Scientist: The target is a GNAT family acetyltransferase from Blastopirellula.

Target sequence: MITRVASRRDHPACAKIFYAARKATFHWMPPAKIRFDDFEQATADEPIWVAERQRQIVGFVSWWPPENFIHNLFVAPGQQRSGVGEKLLTACLAQIGRPARLKCNIANEAALAFYEKLGWRRDSQSTSPEGLYWLMMLDAEK

Starting nanobody: DVQLVESGGGLVQPGGSLRLSCAASESISSIFLIAWYRQGPGEQRELVAVILSDGRTYYADSVKGRFTISRDNAKNMVYLLMSNLRPEDTAVYYCNRYLNGPWGQGTQVTVSS

Co-folded model of the target and the binder:
Amino acid sequence: MITRVASRRDHPACAKIFYAARKATFHWMPPAKIRFDDFEQATADEPIWVAERQRQIVGFVSWWPPENFIHNLFVAPGQQRSGVGEKLLTACLAQIGRPARLKCNIANEAALAFYEKLGWRRDSQSTSPEGLYWLMMLDAEK
Amino acid sequence: DVQLVESGGGLVQPGGSLRLSCAASESISSIFLIAWYRQGPGEQRELVAVILSDGRTYYADSVKGRFTISRDNAKNMVYLLMSNLRPEDTAVYYCNRYLNGPWGQGTQVTVSS
């Protein structure tokens, strides 16, 4: 499995993952609000890294540089818990550095545990149209 | 490890221009990003501009339209061209390949009449 910066040709595969992963795991959202074309709006003008296995995209991460904010991290439903998410996050962080930020809905207990195992801490709570979320922080290296 | 050294700061009048330089000890063509930050008196450090290896650029809202980040791979340099400078642009400016440190000495920019 390799990680690399996405090109425009990777976007359709990333959109499929974005839709499928959210449909499978975002139970706090009404299903009708999860739309296939959400990917382009959610990642507009953001750098994207992809994970590729056997010439298939199996996950992606997107980053918003002005706040060093990881906006999206998604793994294809059939590839979850196989280390894809950790490898993507590691590859992204190696390029963008620390401290870094992300938001994680409070209902997403699996993702919160995943981030905490990787050293992210809960900083503060806030609200969005999608509900309450934690602002998560990865502090500067010691 | 790549070393980055800031230079080009100075005293300038409001409305003036200044070009900051970020000199790299190794080739910058393989460095994914280089960014400028600044820290004014009594303020927290803030992001100013980012340039990616593929040429994409991003700016803080406070400097959009006035500042331009650019790179010269042949000279291993990244530049910050600052135009229409204002007193609130007074700060120590830092360049870094990581958006949040470690920090070098920086270069002082003072905008005053």

Colleague: All structures and binding effects here are model predictions, and experiments might show something different.

Scientist: Numbering sequentially along each chain, the first step is Y58I in the nanobody's CDR2. What does the tyrosine touch?

Colleague: That is unknown, since the starting design cannot be placed reliably on the target. The variant is predicted to bind worse. Its placement is also uncertain, so contacts cannot explain the loss.

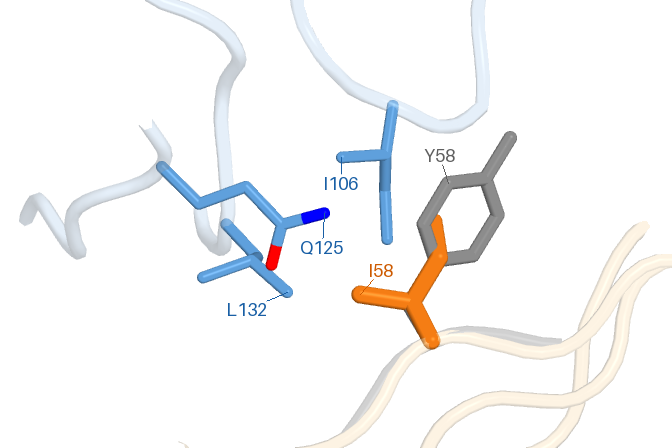
Y58I near target Ile106, Gln125 and Leu132, with the old binder overlaid on the new pose: old side chain gray, new one orange, target residues blue. Each close-up shows one of several predicted models, with close polar atoms joined by dashes; only those that persist from model to model count as bonds in the text.

Scientist: What about R56S, in the same loop?

Colleague: Arg56 has no known partners either, and the calculation disfavors the replacement. Serine removes a long, positively charged side chain, but without a dependable pose the reason stays open.

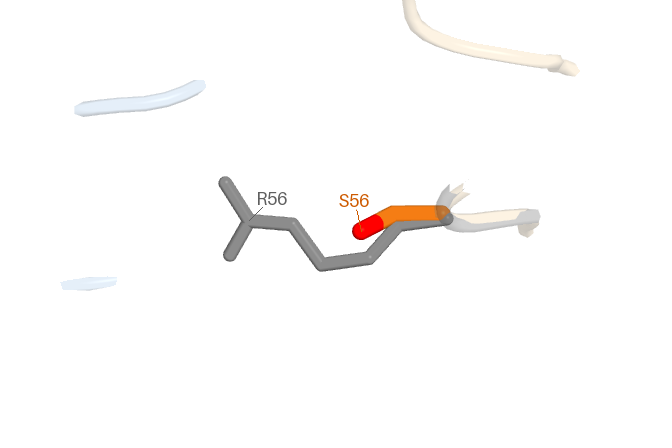
R56S, with no target residue close enough to draw.

Scientist: L33I swaps a CDR1 leucine, also without known contacts, for its isomer.

Colleague: This design is predicted to bind better and becomes the parent. A credible pose emerges, with Ile33 against the target's Trp63 and Ile96. Isoleucine branches closer to the backbone than leucine, which may suit the shape of this hydrophobic patch.

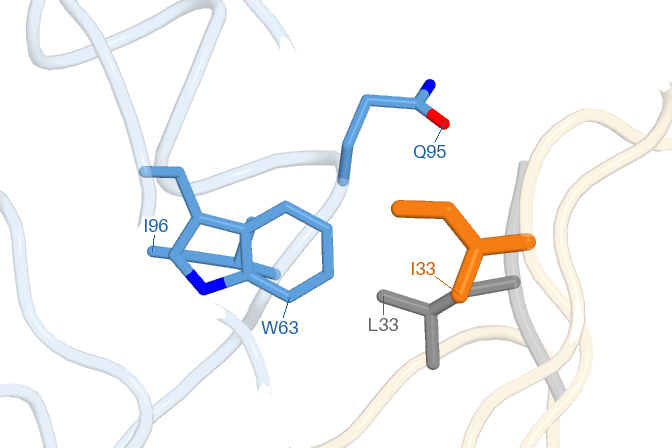
L33I with target Trp63, Gln95 and Ile96.

Scientist: Next door, Phe32 lies against target Trp49. How does F32W fare?

Colleague: It is predicted to bind worse, and the pose becomes uncertain. The larger indole may not fit where the phenyl ring does.

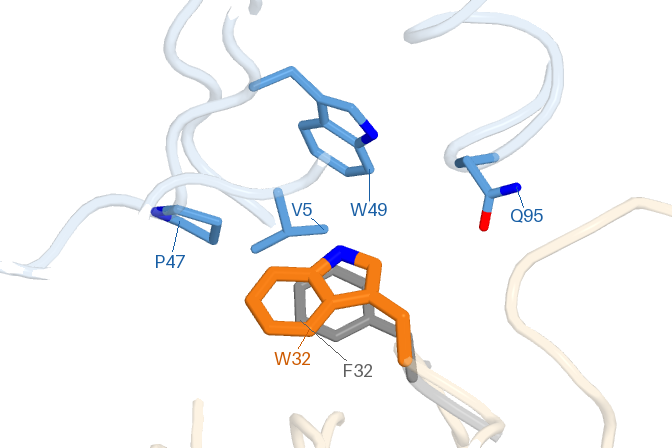
F32W with target Val5, Pro47, Trp49 and Gln95.

Scientist: And Y58E? What is Tyr58 doing in the parent?

Colleague: It hydrogen-bonds to the backbone of target Asp45 and rests against Trp64, Pro65 and Pro66. Glutamate is strongly disfavored by the calculation, and no reliable placement remains. Aromatic faces stack well on prolines, so losing the ring probably hurts, as may putting a negative charge near Asp45.

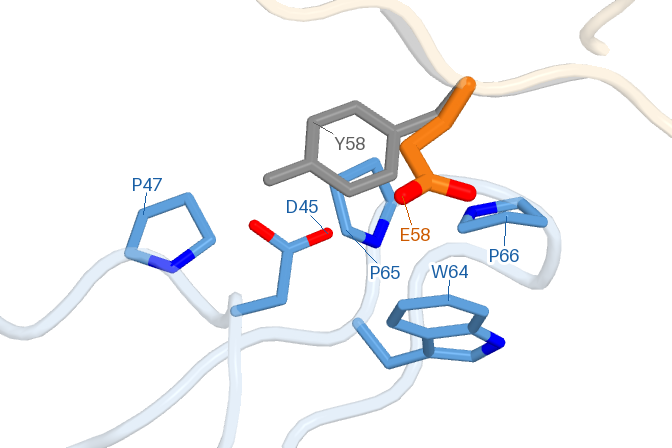
Y58E overlaid on the earlier pose, with target Asp45, Pro47, Trp64, Pro65 and Pro66.

Scientist: In CDR3, Leu99 touches target Asn68. What does L99F do?

Colleague: Predicted binding is essentially unchanged, so the parent stays. Phe99 keeps Asn68 and also reaches target Arg98. Extra hydrophobic bulk seems to earn little beside these polar loop residues.

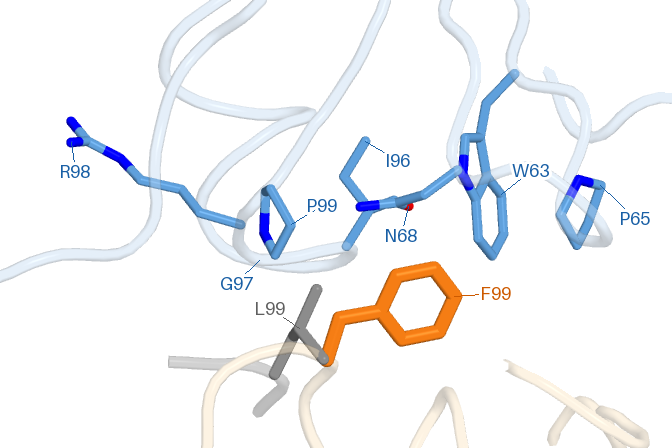
L99F with target residues including Asn68 and Arg98.

Scientist: Take Y58N/L99Q, which makes amides of the tyrosine on the target's prolines and the leucine beside its Asn68.

Colleague: The pair is predicted to bind much worse, with no trustworthy pose. Given the glutamate result, I suspect the missing ring at 58, but this step cannot separate the two replacements.

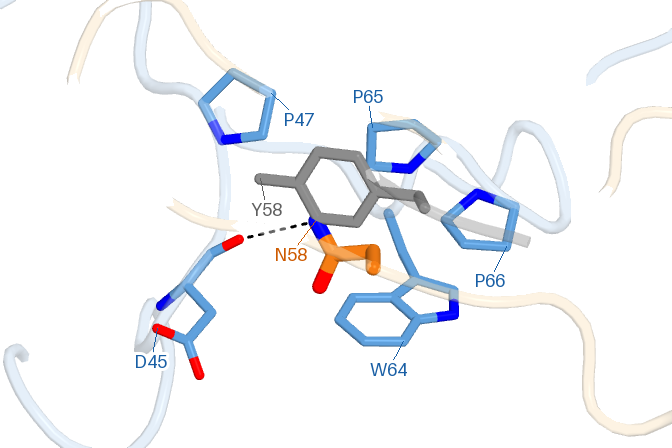
Y58N with target Asp45, Pro47, Trp64, Pro65 and Pro66.

Scientist: Then Y98F/L99Q, both in CDR3?

Colleague: Tyr98 only grazes target Ala94, while Leu99 meets Asn68. The calculation favors this pair, and it becomes the parent. Phe98 brushes target Gln95, Gln99 stays against Asn68, and the binder's Leu52 and Tyr58 both gain contact with target Pro47. Dropping a hydroxyl and adding an amide may let the nanobody settle differently, though neither can take the credit alone. Glutamine is evidently acceptable at 99 here, which adds to the suspicion of Asn58.

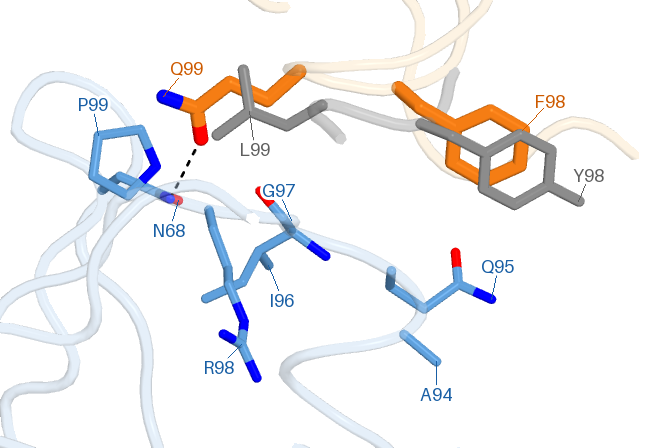
Y98F/L99Q with target residues including Asn68, Ala94 and Gln95.

Scientist: What happens with I33A/N100R?

Colleague: Ile33 now sits against target Trp63 and Gln95, and Asn100 in CDR3 has no consistent partner. The variant is predicted to bind worse. Neither new residue holds a lasting contact, although the binder's Phe32 picks up Trp63. Alanine is probably too short to cover the patch, but the arginine may contribute too.

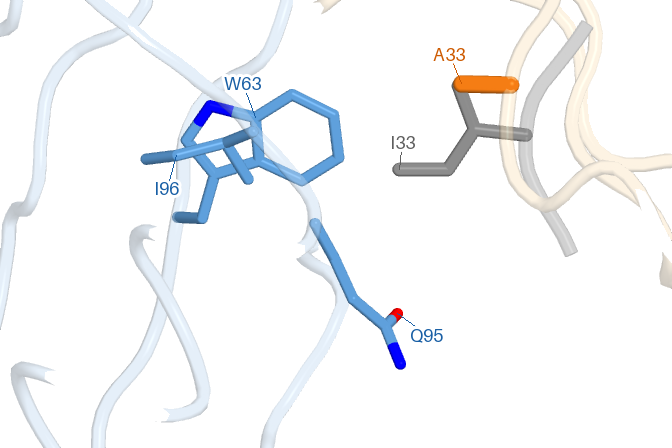
I33A with target Trp63, Gln95 and Ile96.

Scientist: F32I/Y58Q replaces two aromatic residues. What are their partners?

Colleague: Phe32 contacts target Val5 and Trp49. Tyr58 bonds to the Asp45 backbone and covers Pro47, Trp64, Pro65 and Pro66. The calculation disfavors this heavily, and the nanobody loses its defined placement. Both flat rings are gone from largely nonpolar surfaces, and either loss could be responsible.

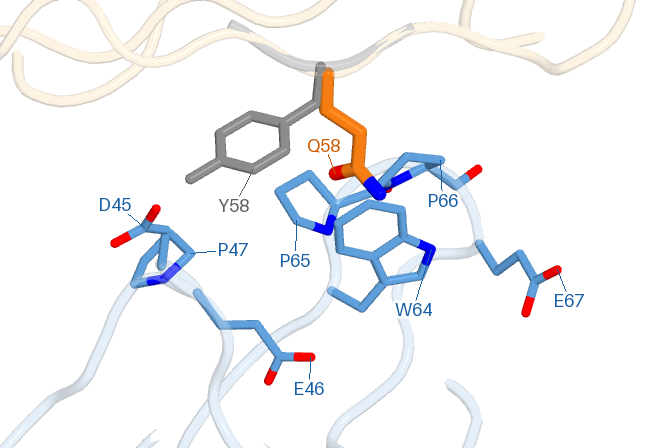
Y58Q overlaid on the earlier pose, with target residues including Asp45, Pro47, Trp64, Pro65 and Pro66.

Scientist: Q99N shortens the side chain touching target Asn68 by one carbon. What follows?

Colleague: It is predicted to bind better and is carried forward. Asn99 makes a hydrogen bond to the backbone of target Ile96 in place of the Asn68 contact. The shorter, less flexible side chain probably presents its amide at a suitable distance for that bond.

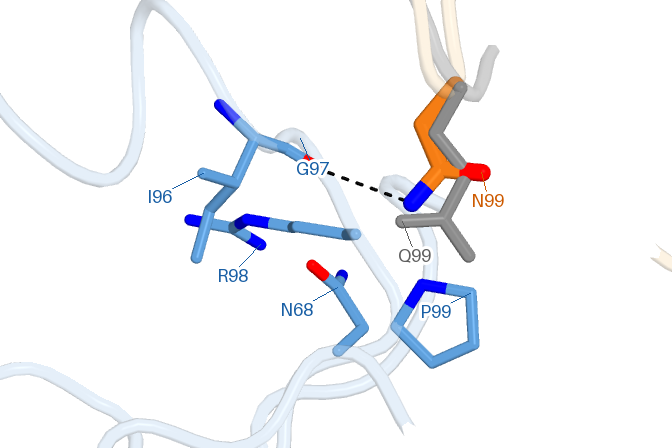
Q99N with target Asn68, Ile96, Gly97, Arg98 and Pro99.

Scientist: How about Y58W, a larger ring in place of the tyrosine that bonds to target Asp45 and covers Trp64 and the prolines?

Colleague: That is predicted to bind far worse, leaving the pose unresolved. Tryptophan lacks the hydroxyl, and its bulk may be hard to accommodate among this parent's neighboring side chains.

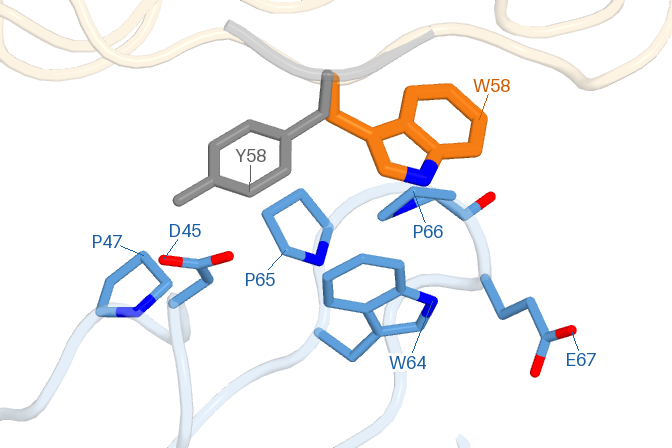
Y58W overlaid on the earlier pose, with target residues including Asp45, Pro47, Trp64, Pro65 and Pro66.

Scientist: And R56A/Y58W?

Colleague: Tyr58 starts with those same contacts, and Arg56 just skims target Asp45, Glu46 and Pro47. Together the replacements are favored by the calculation, giving a new parent. Trp58 covers Pro47, Trp64, Pro65 and Pro66 without the hydrogen bond, and Ala56 lightly touches target Val5. The binder's Ile33 gains target Ile96 as Phe98 loses it, its framework Leu47 gains Pro65, and its Val50 gains Trp63. Since tryptophan alone is disfavored, removing the arginine plausibly gives the indole room and lets the interface shift.

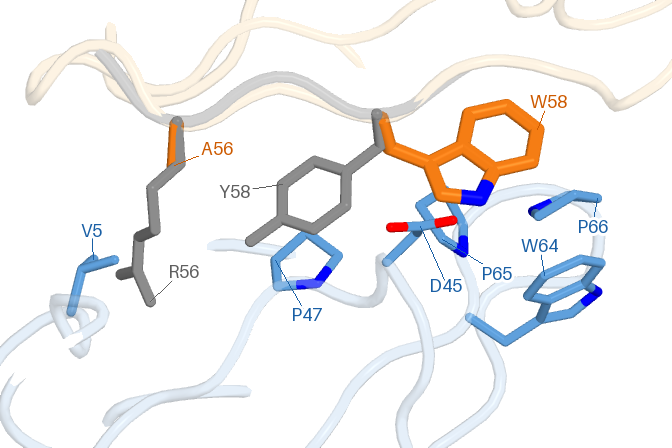
R56A/Y58W, the old binder overlaid on the new pose, with target Val5, Asp45, Pro47, Trp64, Pro65 and Pro66.

Scientist: W58Y keeps Ala56 and puts tyrosine back where the indole covers the target's Trp64 and prolines. How does that compare?

Colleague: It is predicted to bind much worse. Tyr58 touches the same residues and recovers the Asp45 backbone bond. However, the binder's Leu47 loses Pro65, Val50 loses Trp63 and Leu52 loses Val5, while Leu52 gains Trp63 and Phe98 regains Ile96. The broader ring may support a fit that the hydrogen bond cannot make up for. So Ala56 does not explain the earlier gain alone, and the two replacements appear to depend on each other.

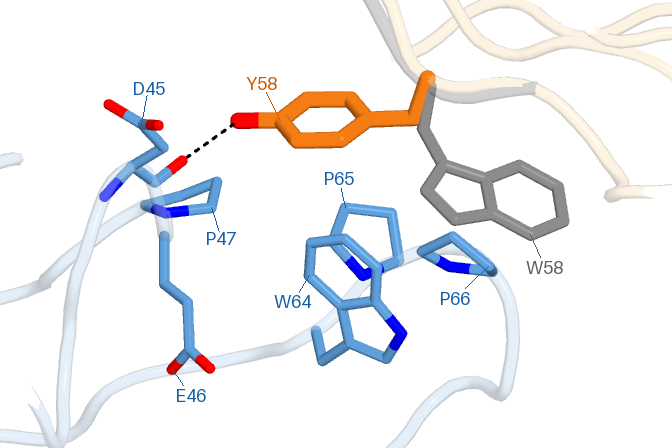
W58Y, the old binder overlaid on the new pose, with target Asp45, Glu46, Pro47, Trp64, Pro65 and Pro66.

Scientist: What about F32A/N100G?

Colleague: In this parent Phe32 leans on target Gln95, and Asn100 still has no regular partner. The calculation strongly disfavors the pair, and no clear pose survives. Alanine removes a contacting ring and glycine may loosen CDR3, but their effects cannot be told apart.

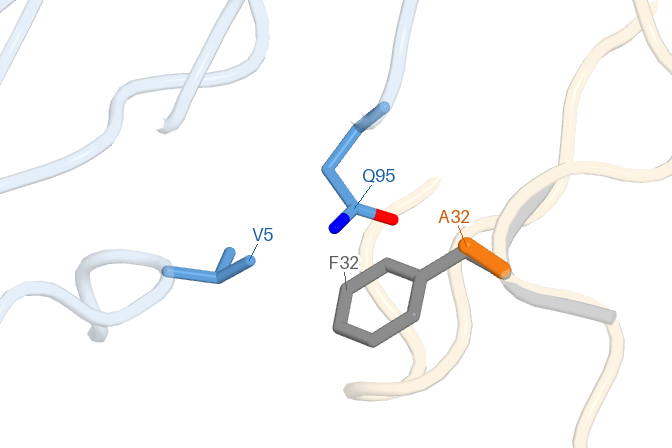
F32A overlaid on the earlier pose, with target Val5 and Gln95.

Scientist: Asn99 now hydrogen-bonds to the backbones of target Ile96 and Arg98. What does N99F do?

Colleague: Binding is predicted to be far worse, with the placement again in doubt. A phenyl ring cannot form those bonds. Phenylalanine made little difference when it replaced leucine in an earlier parent, but leucine had no such bonds to lose.

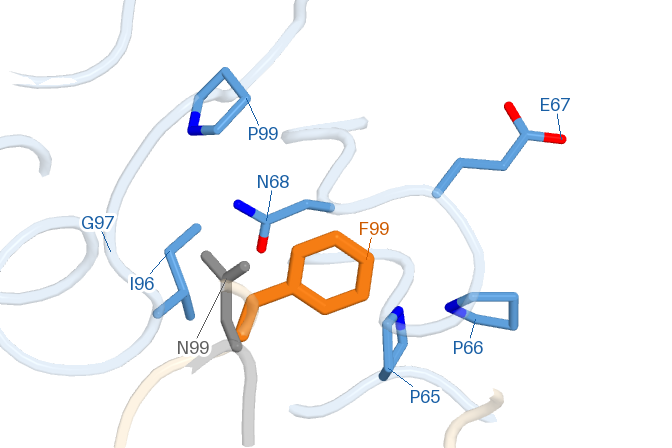
N99F with target residues including Asn68, Ile96, Gly97 and Pro99.

Scientist: Which design comes out best overall?

Colleague: The one carrying L33I/R56A/Y58W/Y98F/L99N. It is predicted to bind far better than the start, though its modelled interface is only moderately certain.

Final nanobody: DVQLVESGGGLVQPGGSLRLSCAASESISSIFIIAWYRQGPGEQRELVAVILSDGATWYADSVKGRFTISRDNAKNMVYLLMSNLRPEDTAVYYCNRFNNGPWGQGTQVTVSS

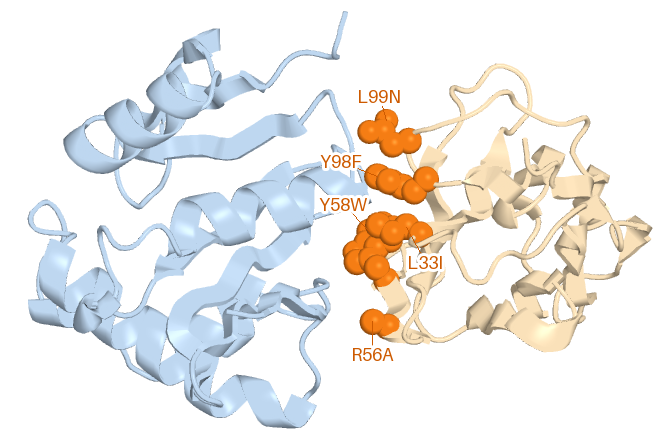
The final complex, with the target pale blue, the binder pale orange and side chains that differ from the start as orange spheres.

Scientist: So what does this target want from a binder?

Colleague: The predictions favor broad nonpolar coverage with a few well-placed polar contacts. The target's Pro47, Trp64, Pro65 and Pro66 suit an aromatic ring at binder position 58, preferably tryptophan paired with alanine at 56. Ile33 supplies a branched hydrophobic side chain for target Trp63, Gln95 and Ile96, with Phe32 also against Gln95. Phe98, which arrived as part of a pair, meets target Trp63, Pro65 and Asn68. At 99, the short amide of asparagine is favored, bonding to the backbones of target Ile96 and Arg98.

The binder's Leu47, Val50 and Leu52 extend the nonpolar surface, its Asp54 touches target Val5, and its Lys64 forms a salt bridge with target Asp45, though no step tests those positions.

The calculation argues against nonaromatic residues at 58, against making just one of the changes at 56 and 58, and against a phenyl ring in place of Asn99. It also disfavors tryptophan at 32 and, on the weaker evidence of paired replacements, shrinking the side chain at 32 or 33.